# Side-chain requirements of a nanobody against UPF0235 protein C8N29_101217

The target was UPF0235 protein C8N29_101217, from Pseudomonadota.

Target sequence: MATEAIQQHGSDLVLNLHVQPNAARSEFVGLHGQALKVRLHAPPVDGKANDELCRFLAHIFAVNKKSVQLLSGETTRTKRVRVQNVVCLPPSIIKILQGVVS

Starting nanobody, numbered sequentially along the chain: EVQLVESGGRLVRTGGSLRLSCAASGFTSPIRGYGWFRQAPGKEREVVAAIQAADGSAWHADFVKGRFTISRDNAKNTVYLQMNSLKPEDTAVYYCAAALKDRSGEYRFYWGQGTQVTVSS

Structure prediction before any mutation:
Amino acid sequence: MATEAIQQHGSDLVLNLHVQPNAARSEFVGLHGQALKVRLHAPPVDGKANDELCRFLAHIFAVNKKSVQLLSGETTRTKRVRVQNVVCLPPSIIKILQGVVS
Amino acid sequence: EVQLVESGGRLVRTGGSLRLSCAASGFTSPIRGYGWFRQAPGKEREVVAAIQAADGSAWHADFVKGRFTISRDNAKNTVYLQMNSLKPEDTAVYYCAAALKDRSGEYRFYWGQGTQVTVSS
């Protein structure tokens, strides 16, 4: 069935993320429980980490920044984010969902 | 201007198969990705499948997994949706969409006008 990491809502996707700030680059790195683990190139200050998260997601999903909305988790590492009108799913996410073995 | 033209929608029986096509033209920058969406009467539009144009990485919504397959032919700037094991609840207008950058470097979505798929019992 669908993982809890990615849920479809109409033409949009909702992502369950576990965020790790203070990274050398922003990247998806695997699963953390039932969430996608994402490292962010941003200090562990919630406003800056949230800004970088939205910028990074807009970039890799090929959408405008307005199409990325933080739904919950503003001050926590566990976040839910909506990405509108998805026509691109990044290969890094697909590989994580299919598992590392293949 | 950018045009997306769907074709292939028709009436089919439950369990049947259908292939939708969508040809893109008039674009001035490379298409980043394609998607198939559908909208049934009284429901909101929903994504069915999406594919990145460059490498063919594809994603399918759970409600069509194992039954529908998105693909693309970059030489023809065309995206396809192979629909197998059709069910009455698949009845909808199917739309293709493409994302590409405009002259300002911002991504824009372009939609086709839709093609009707009707699955009878």

All structures, and every verdict on whether a change helped, harmed or spared binding, were computed rather than measured.

## CDR3 and the target's Ala62 and Val87

Changing Phe109 to Gln, compared with the starting design, was predicted to enhance affinity for the target greatly. The starting nanobody could not be placed reliably on the target, whereas Gln109 in CDR3 formed a hydrogen bond to the backbone of target Ala62. An amide offers a donor that a phenyl ring lacks, which probably helped anchor the loop. This variant became the template, the best design so far and the basis for further changes.

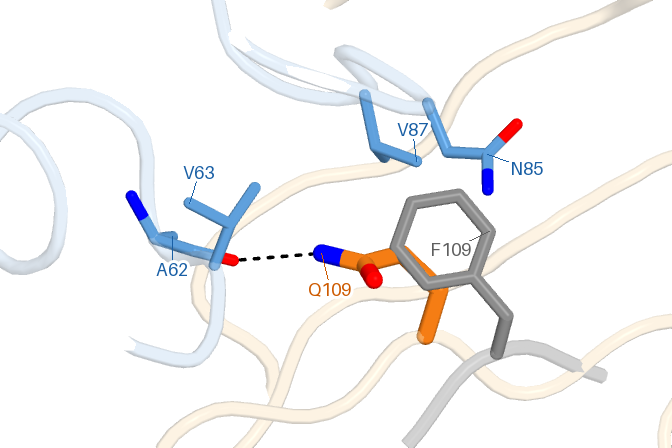
Phe109 to Gln, with the old side chain gray, the new one orange, and target Ala62, Val63, Asn85 and Val87 blue. Here and below, any dashes link polar atoms that lie close in one sampled model; the text goes by what most predictions agree on, which may be fewer bonds.

Ala99 to Ile in the binder was expected to lower affinity sharply. The alanine had rested against target Val87, and with isoleucine no dependable binding arrangement emerged. The branched side chain was presumably too large for the space, and alanine was kept.

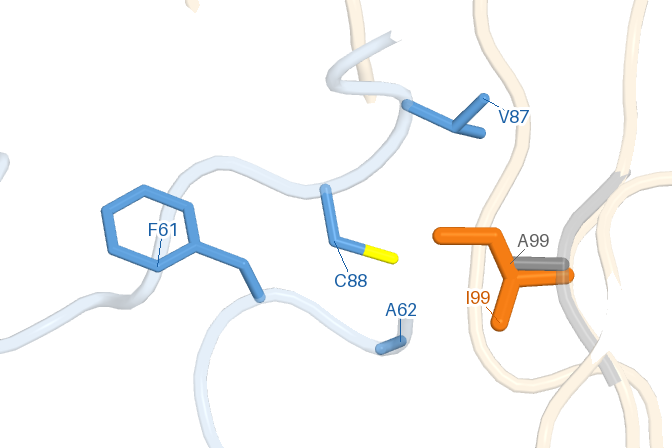
Ala99 to Ile, laid onto the template's pose, with target Phe61, Ala62, Val87 and Cys88.

## CDR2, CDR1 and the surface around target Leu89

Ala54 to Asp made predicted binding essentially no different. Neither residue at this CDR2 position kept a lasting contact with the target, so the added charge apparently had no partner. The change was not retained.

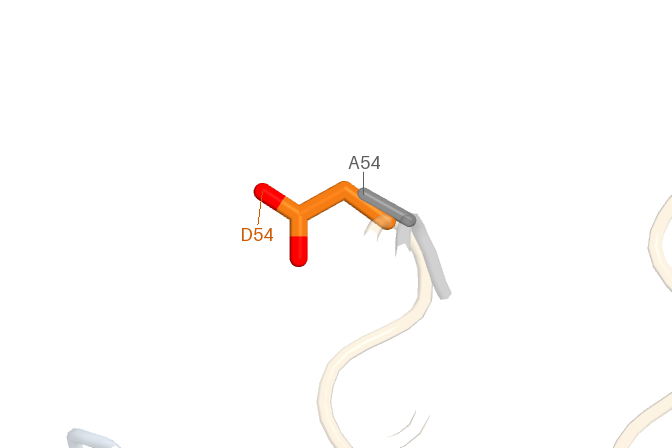
Ala54 to Asp, with no target residue near enough to be drawn.

Gln52 to Asn, compared with the template, was predicted to enhance affinity, and it was carried forward. Both amides hydrogen-bonded to the backbone of target Leu89 and lay against target Pro91. Elsewhere, binder Trp59 gained contact with target Leu13, while binder Arg32 left target Cys88. Making the same bond with a shorter, less flexible side chain may have seated CDR2 more favorably.

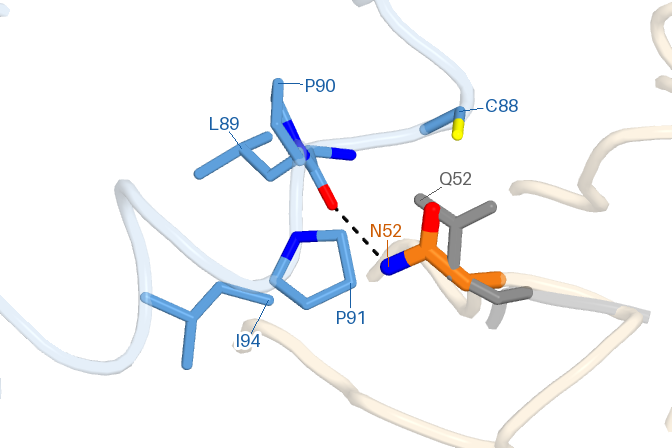
Gln52 to Asn, with target Cys88, Leu89, Pro90, Pro91 and Ile94.

Ser29 to Phe in the binder was expected to leave affinity intact. This CDR1 position did not engage the target consistently with either side chain. A hydrogen bond appeared between binder Glu106 and target Asn64 without evident benefit, and the template stood.

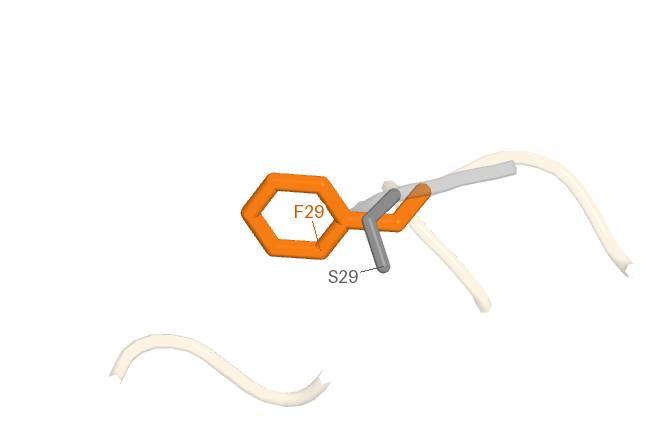
Ser29 to Phe, with no target residue within drawing range.

## The loops across the target's helical and loop surfaces

Together, Trp59 to His, Lys101 to Arg and Glu106 to Asp made predicted binding stronger, and all three entered the template. Trp59 had contacted target Leu13 and Leu89, whereas the smaller histidine met target Met1, Leu89 and Ile94. Arg101 grazed the target's own His59, where lysine had held no contact, and Asp106, like the glutamate, only brushed target Asn64. Binder Ala50, Ala97 and Gln109 gained packing against target Cys88, Val87 and Asn85, respectively, while framework residues 45 to 47 lost interactions with target Ser11, Gly10 and Gln8. This suggested a shift toward the target's Val87 loop, although no single change could be credited.

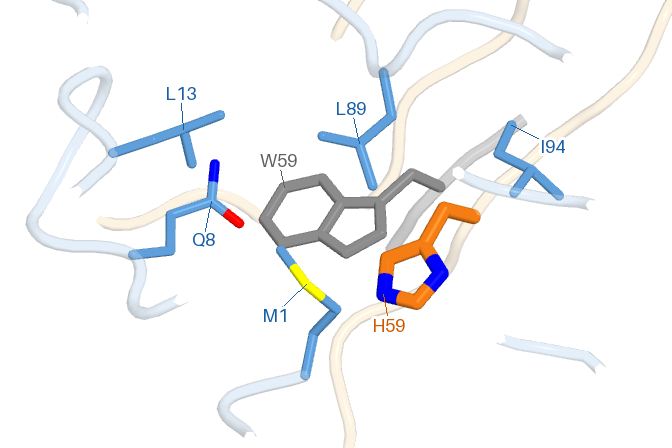
Trp59 to His, with target Met1, Gln8, Leu13, Leu89 and Ile94.

The combination of Arg32 to Tyr, Ile51 to Val and Tyr107 to Phe was predicted to reduce affinity greatly relative to the template, and was discarded. Arg32 had hydrogen-bonded to the backbones of target His59 and Ile60; tyrosine kept only the Ile60 bond, though it added contact with target Cys88. Position 51 remained marginal, and Phe107 retained target Ala62 and Val63 while reaching target His59. Arginine suits the carbonyls exposed at a helix end, so its loss was a plausible cause, but it was not isolated.

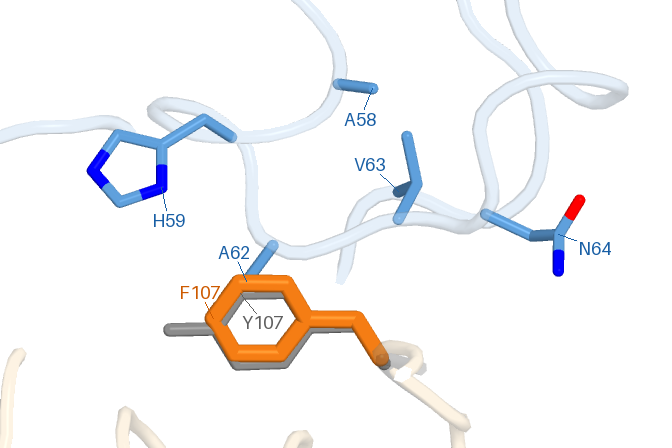
Tyr107 to Phe, with target Ala58, His59, Ala62, Val63 and Asn64.

Ile51 to Phe in the binder was expected to lower affinity, so isoleucine stayed. Both residues only skimmed target Cys88. Other CDR2 residues gained contacts with target Ile94, Leu97 and Gln98, but binder Ala50 and Ala99 parted from target Cys88 and Val87. The larger ring may have acted indirectly, by repositioning its neighbors.

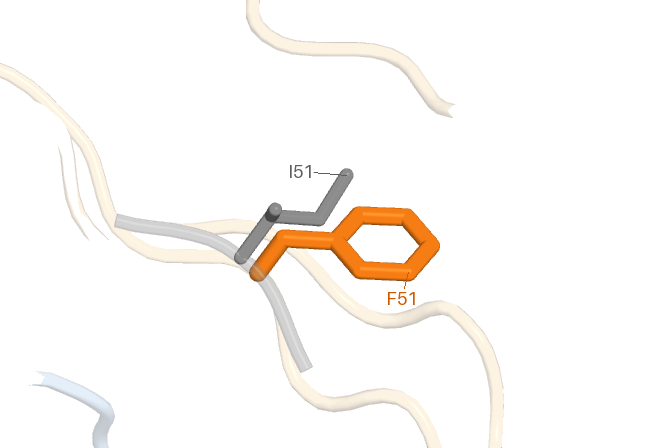
Ile51 to Phe, with no target residue close enough to appear.

## Around the target's Asn85 to Leu89 segment

Gln109 to Leu made modelled binding much weaker and was rejected. Glutamine by then hydrogen-bonded to the backbones of target Ala62 and Asn85. Leucine preserved the packing against target Asn85 and Val87 but could form neither bond, and those from binder Arg32 to target Ile60 and binder Asn52 to target Leu89 also disappeared. Since phenylalanine had fared poorly too, this position appeared to need polar bonding as well as bulk.

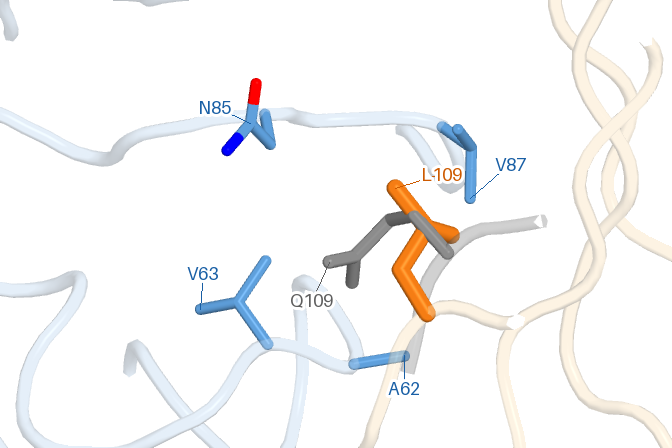
Gln109 to Leu, with target Ala62, Val63, Asn85 and Val87.

Ala99 to Met, compared with the template, was predicted to reduce affinity severely. Alanine's contact with target Val87 gave way to a complex that could not be modelled with confidence. Flexible methionine did no more to fit than branched isoleucine had, which pointed to size as the limitation, and alanine remained.

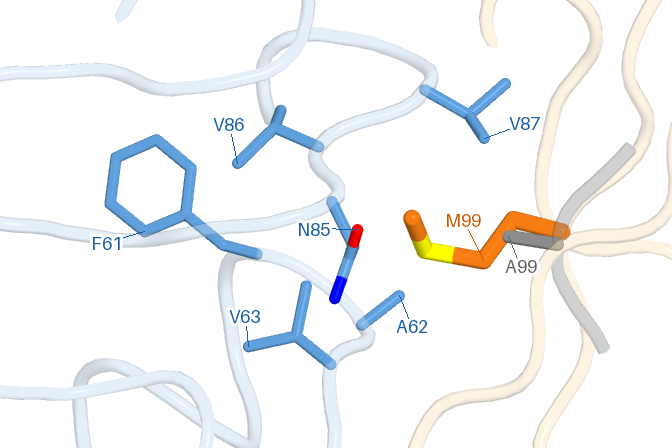
Ala99 to Met, laid onto the template's pose, with target Phe61 to Val63 and Asn85 to Val87.

Ala50 to Met in the binder was expected to leave affinity about where it was, and it was not adopted. Alanine had touched only target Cys88, whereas methionine spanned Val87 to Leu89, and binder Gly35 gained a backbone hydrogen bond with target Val87. However, binder Asn52 lost its bond to target Leu89 and binder Ala99 its contact with target Val87. The gains and losses may have cancelled.

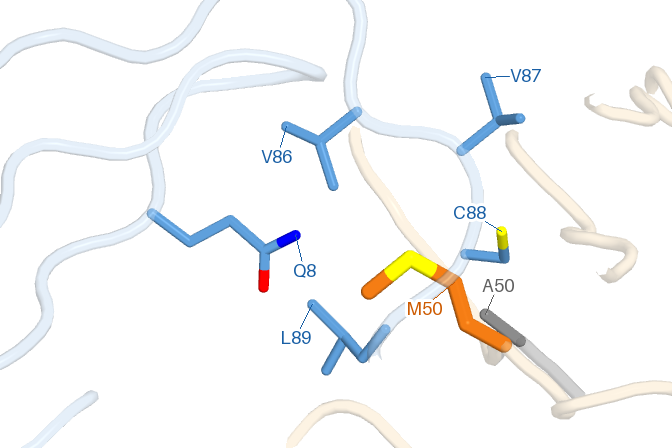
Ala50 to Met, with target Gln8, Val86, Val87, Cys88 and Leu89.

Combining Ala50 to Met with Asn52 to Val and His59 to Leu made predicted binding far weaker, leaving the template unchanged. Met50 made broad contact and Leu59 kept histidine's partners, but Val52, though still against target Pro91, could not hydrogen-bond to Leu89. Binder Arg32 also lost its bond to target His59, and binder Tyr107 its contact with target Val63. Met50 alone had been tolerated even without the Leu89 bond, so the penalty probably involved other effects of the two added changes, or of the combination.

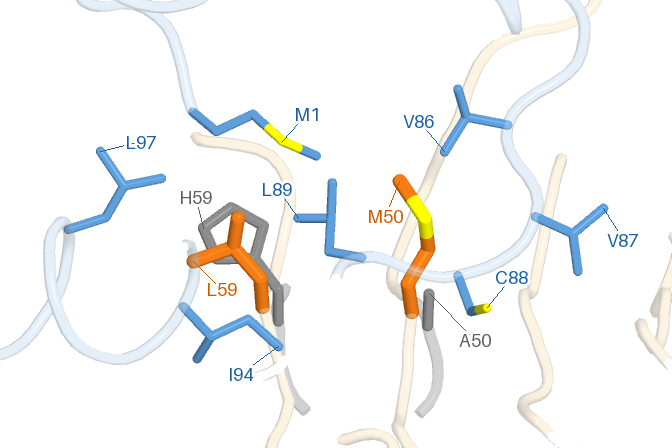
Ala50 to Met and His59 to Leu, with target Met1, Val86 to Leu89, Ile94 and Leu97.

## The flanks and center of the interface

Asp106 to Leu, compared with the template, was predicted to reduce affinity greatly and was set aside. Both residues made only glancing contact with target Asn64, and binder Gln109 lost its packing against target Asn85. These contacts did not explain so large an effect, though an acidic residue may better support the shape of CDR3.

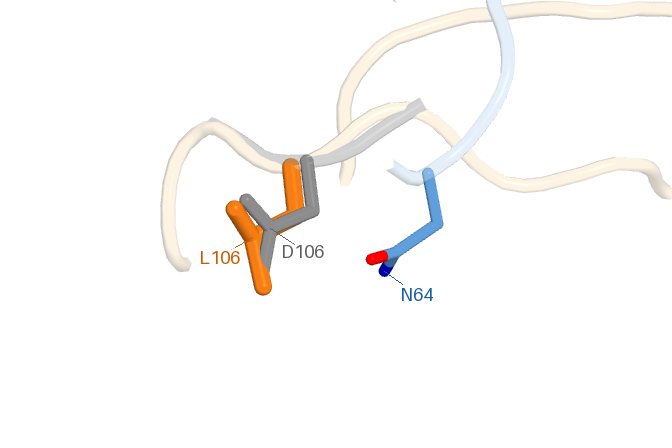
Asp106 to Leu, with target Asn64.

Arg32 to Ile, Ala58 to Glu and His59 to Val in the binder were together expected to lower affinity steeply, and none was kept. In the template, Arg32 bonded to the target backbone, Ala58 lay at the fringe of target Ile94 and Gln98, and His59 met target Met1, Leu89 and Ile94. The variant had no trustworthy placement. Losing arginine's hydrogen bonds was again a possible cause, but the three effects could not be separated.

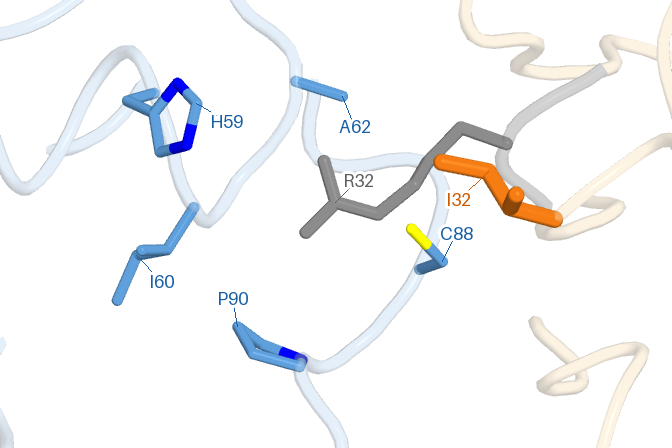
Arg32 to Ile, with target His59, Ile60, Ala62, Cys88 and Pro90.

Ala97 to Trp made computed binding much weaker and was dropped. Like Ala99, this alanine had sat against target Val87, and its enlargement left no reliable model of the complex. An indole ring probably could not fit where a methyl group had.

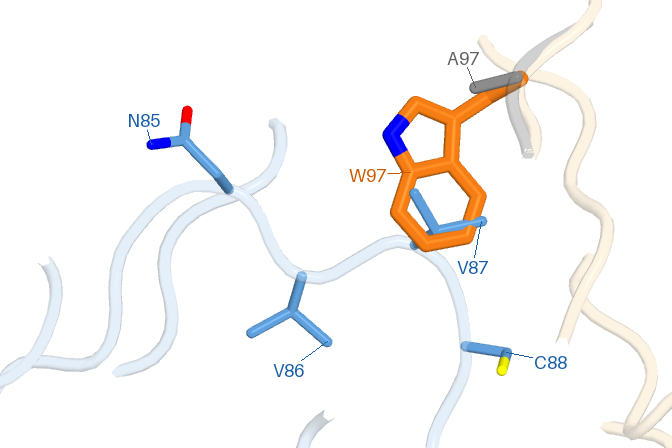
Ala97 to Trp, laid onto the template's pose, with target Asn85, Val86, Val87 and Cys88.

Binder His59 to Ser, compared with the template, was predicted to preserve affinity. Serine kept contact with target Ile94 but gave up Met1 and Leu89, suggesting that those contacts contributed little at this position. Histidine was retained.

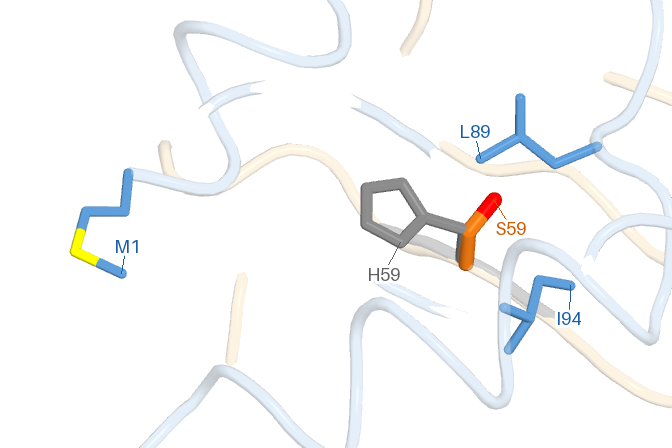
Binder His59 to Ser, with target Met1, Leu89 and Ile94.

## The interface as a whole

The best design carried Gln52 to Asn, Trp59 to His, Lys101 to Arg, Glu106 to Asp and Phe109 to Gln. It was predicted to bind far better than the starting nanobody, with a confidently modelled interface.

Final sequence: EVQLVESGGRLVRTGGSLRLSCAASGFTSPIRGYGWFRQAPGKEREVVAAINAADGSAHHADFVKGRFTISRDNAKNTVYLQMNSLKPEDTAVYYCAAALRDRSGDYRQYWGQGTQVTVSS

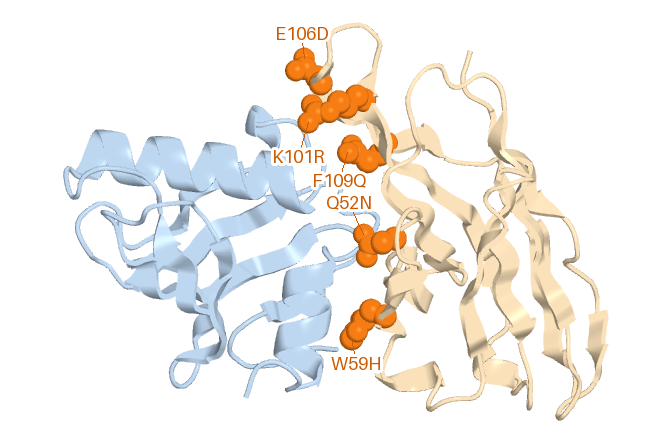
The final complex, with the target pale blue, the binder pale orange and side chains that differ from the start as orange spheres.

The predictions favored a binder that fitted closely around target Val87 and hydrogen-bonded to the target backbone nearby. Binder Phe37, Ala97, Ala99 and Gln109 surrounded that valine, and positions 97 and 99 appeared to need small side chains. Glutamine was preferred at 109, bridging target Ala62 and Asn85, and asparagine at 52, facing target Leu89. Binder Arg32 bonded to target His59 and Ile60, and binder Tyr107 covered target Ala62 and Val63, although neither was tested alone.

Binder positions 29, 50, 54 and 59 each tolerated a substitution without predicted gain. The models disfavored bulk at 97 and 99, phenylalanine at 51, leucine at 106 and hydrophobic residues at 109. Added hydrophobic contact generally brought no predicted advantage over a close fit with well-placed polar groups.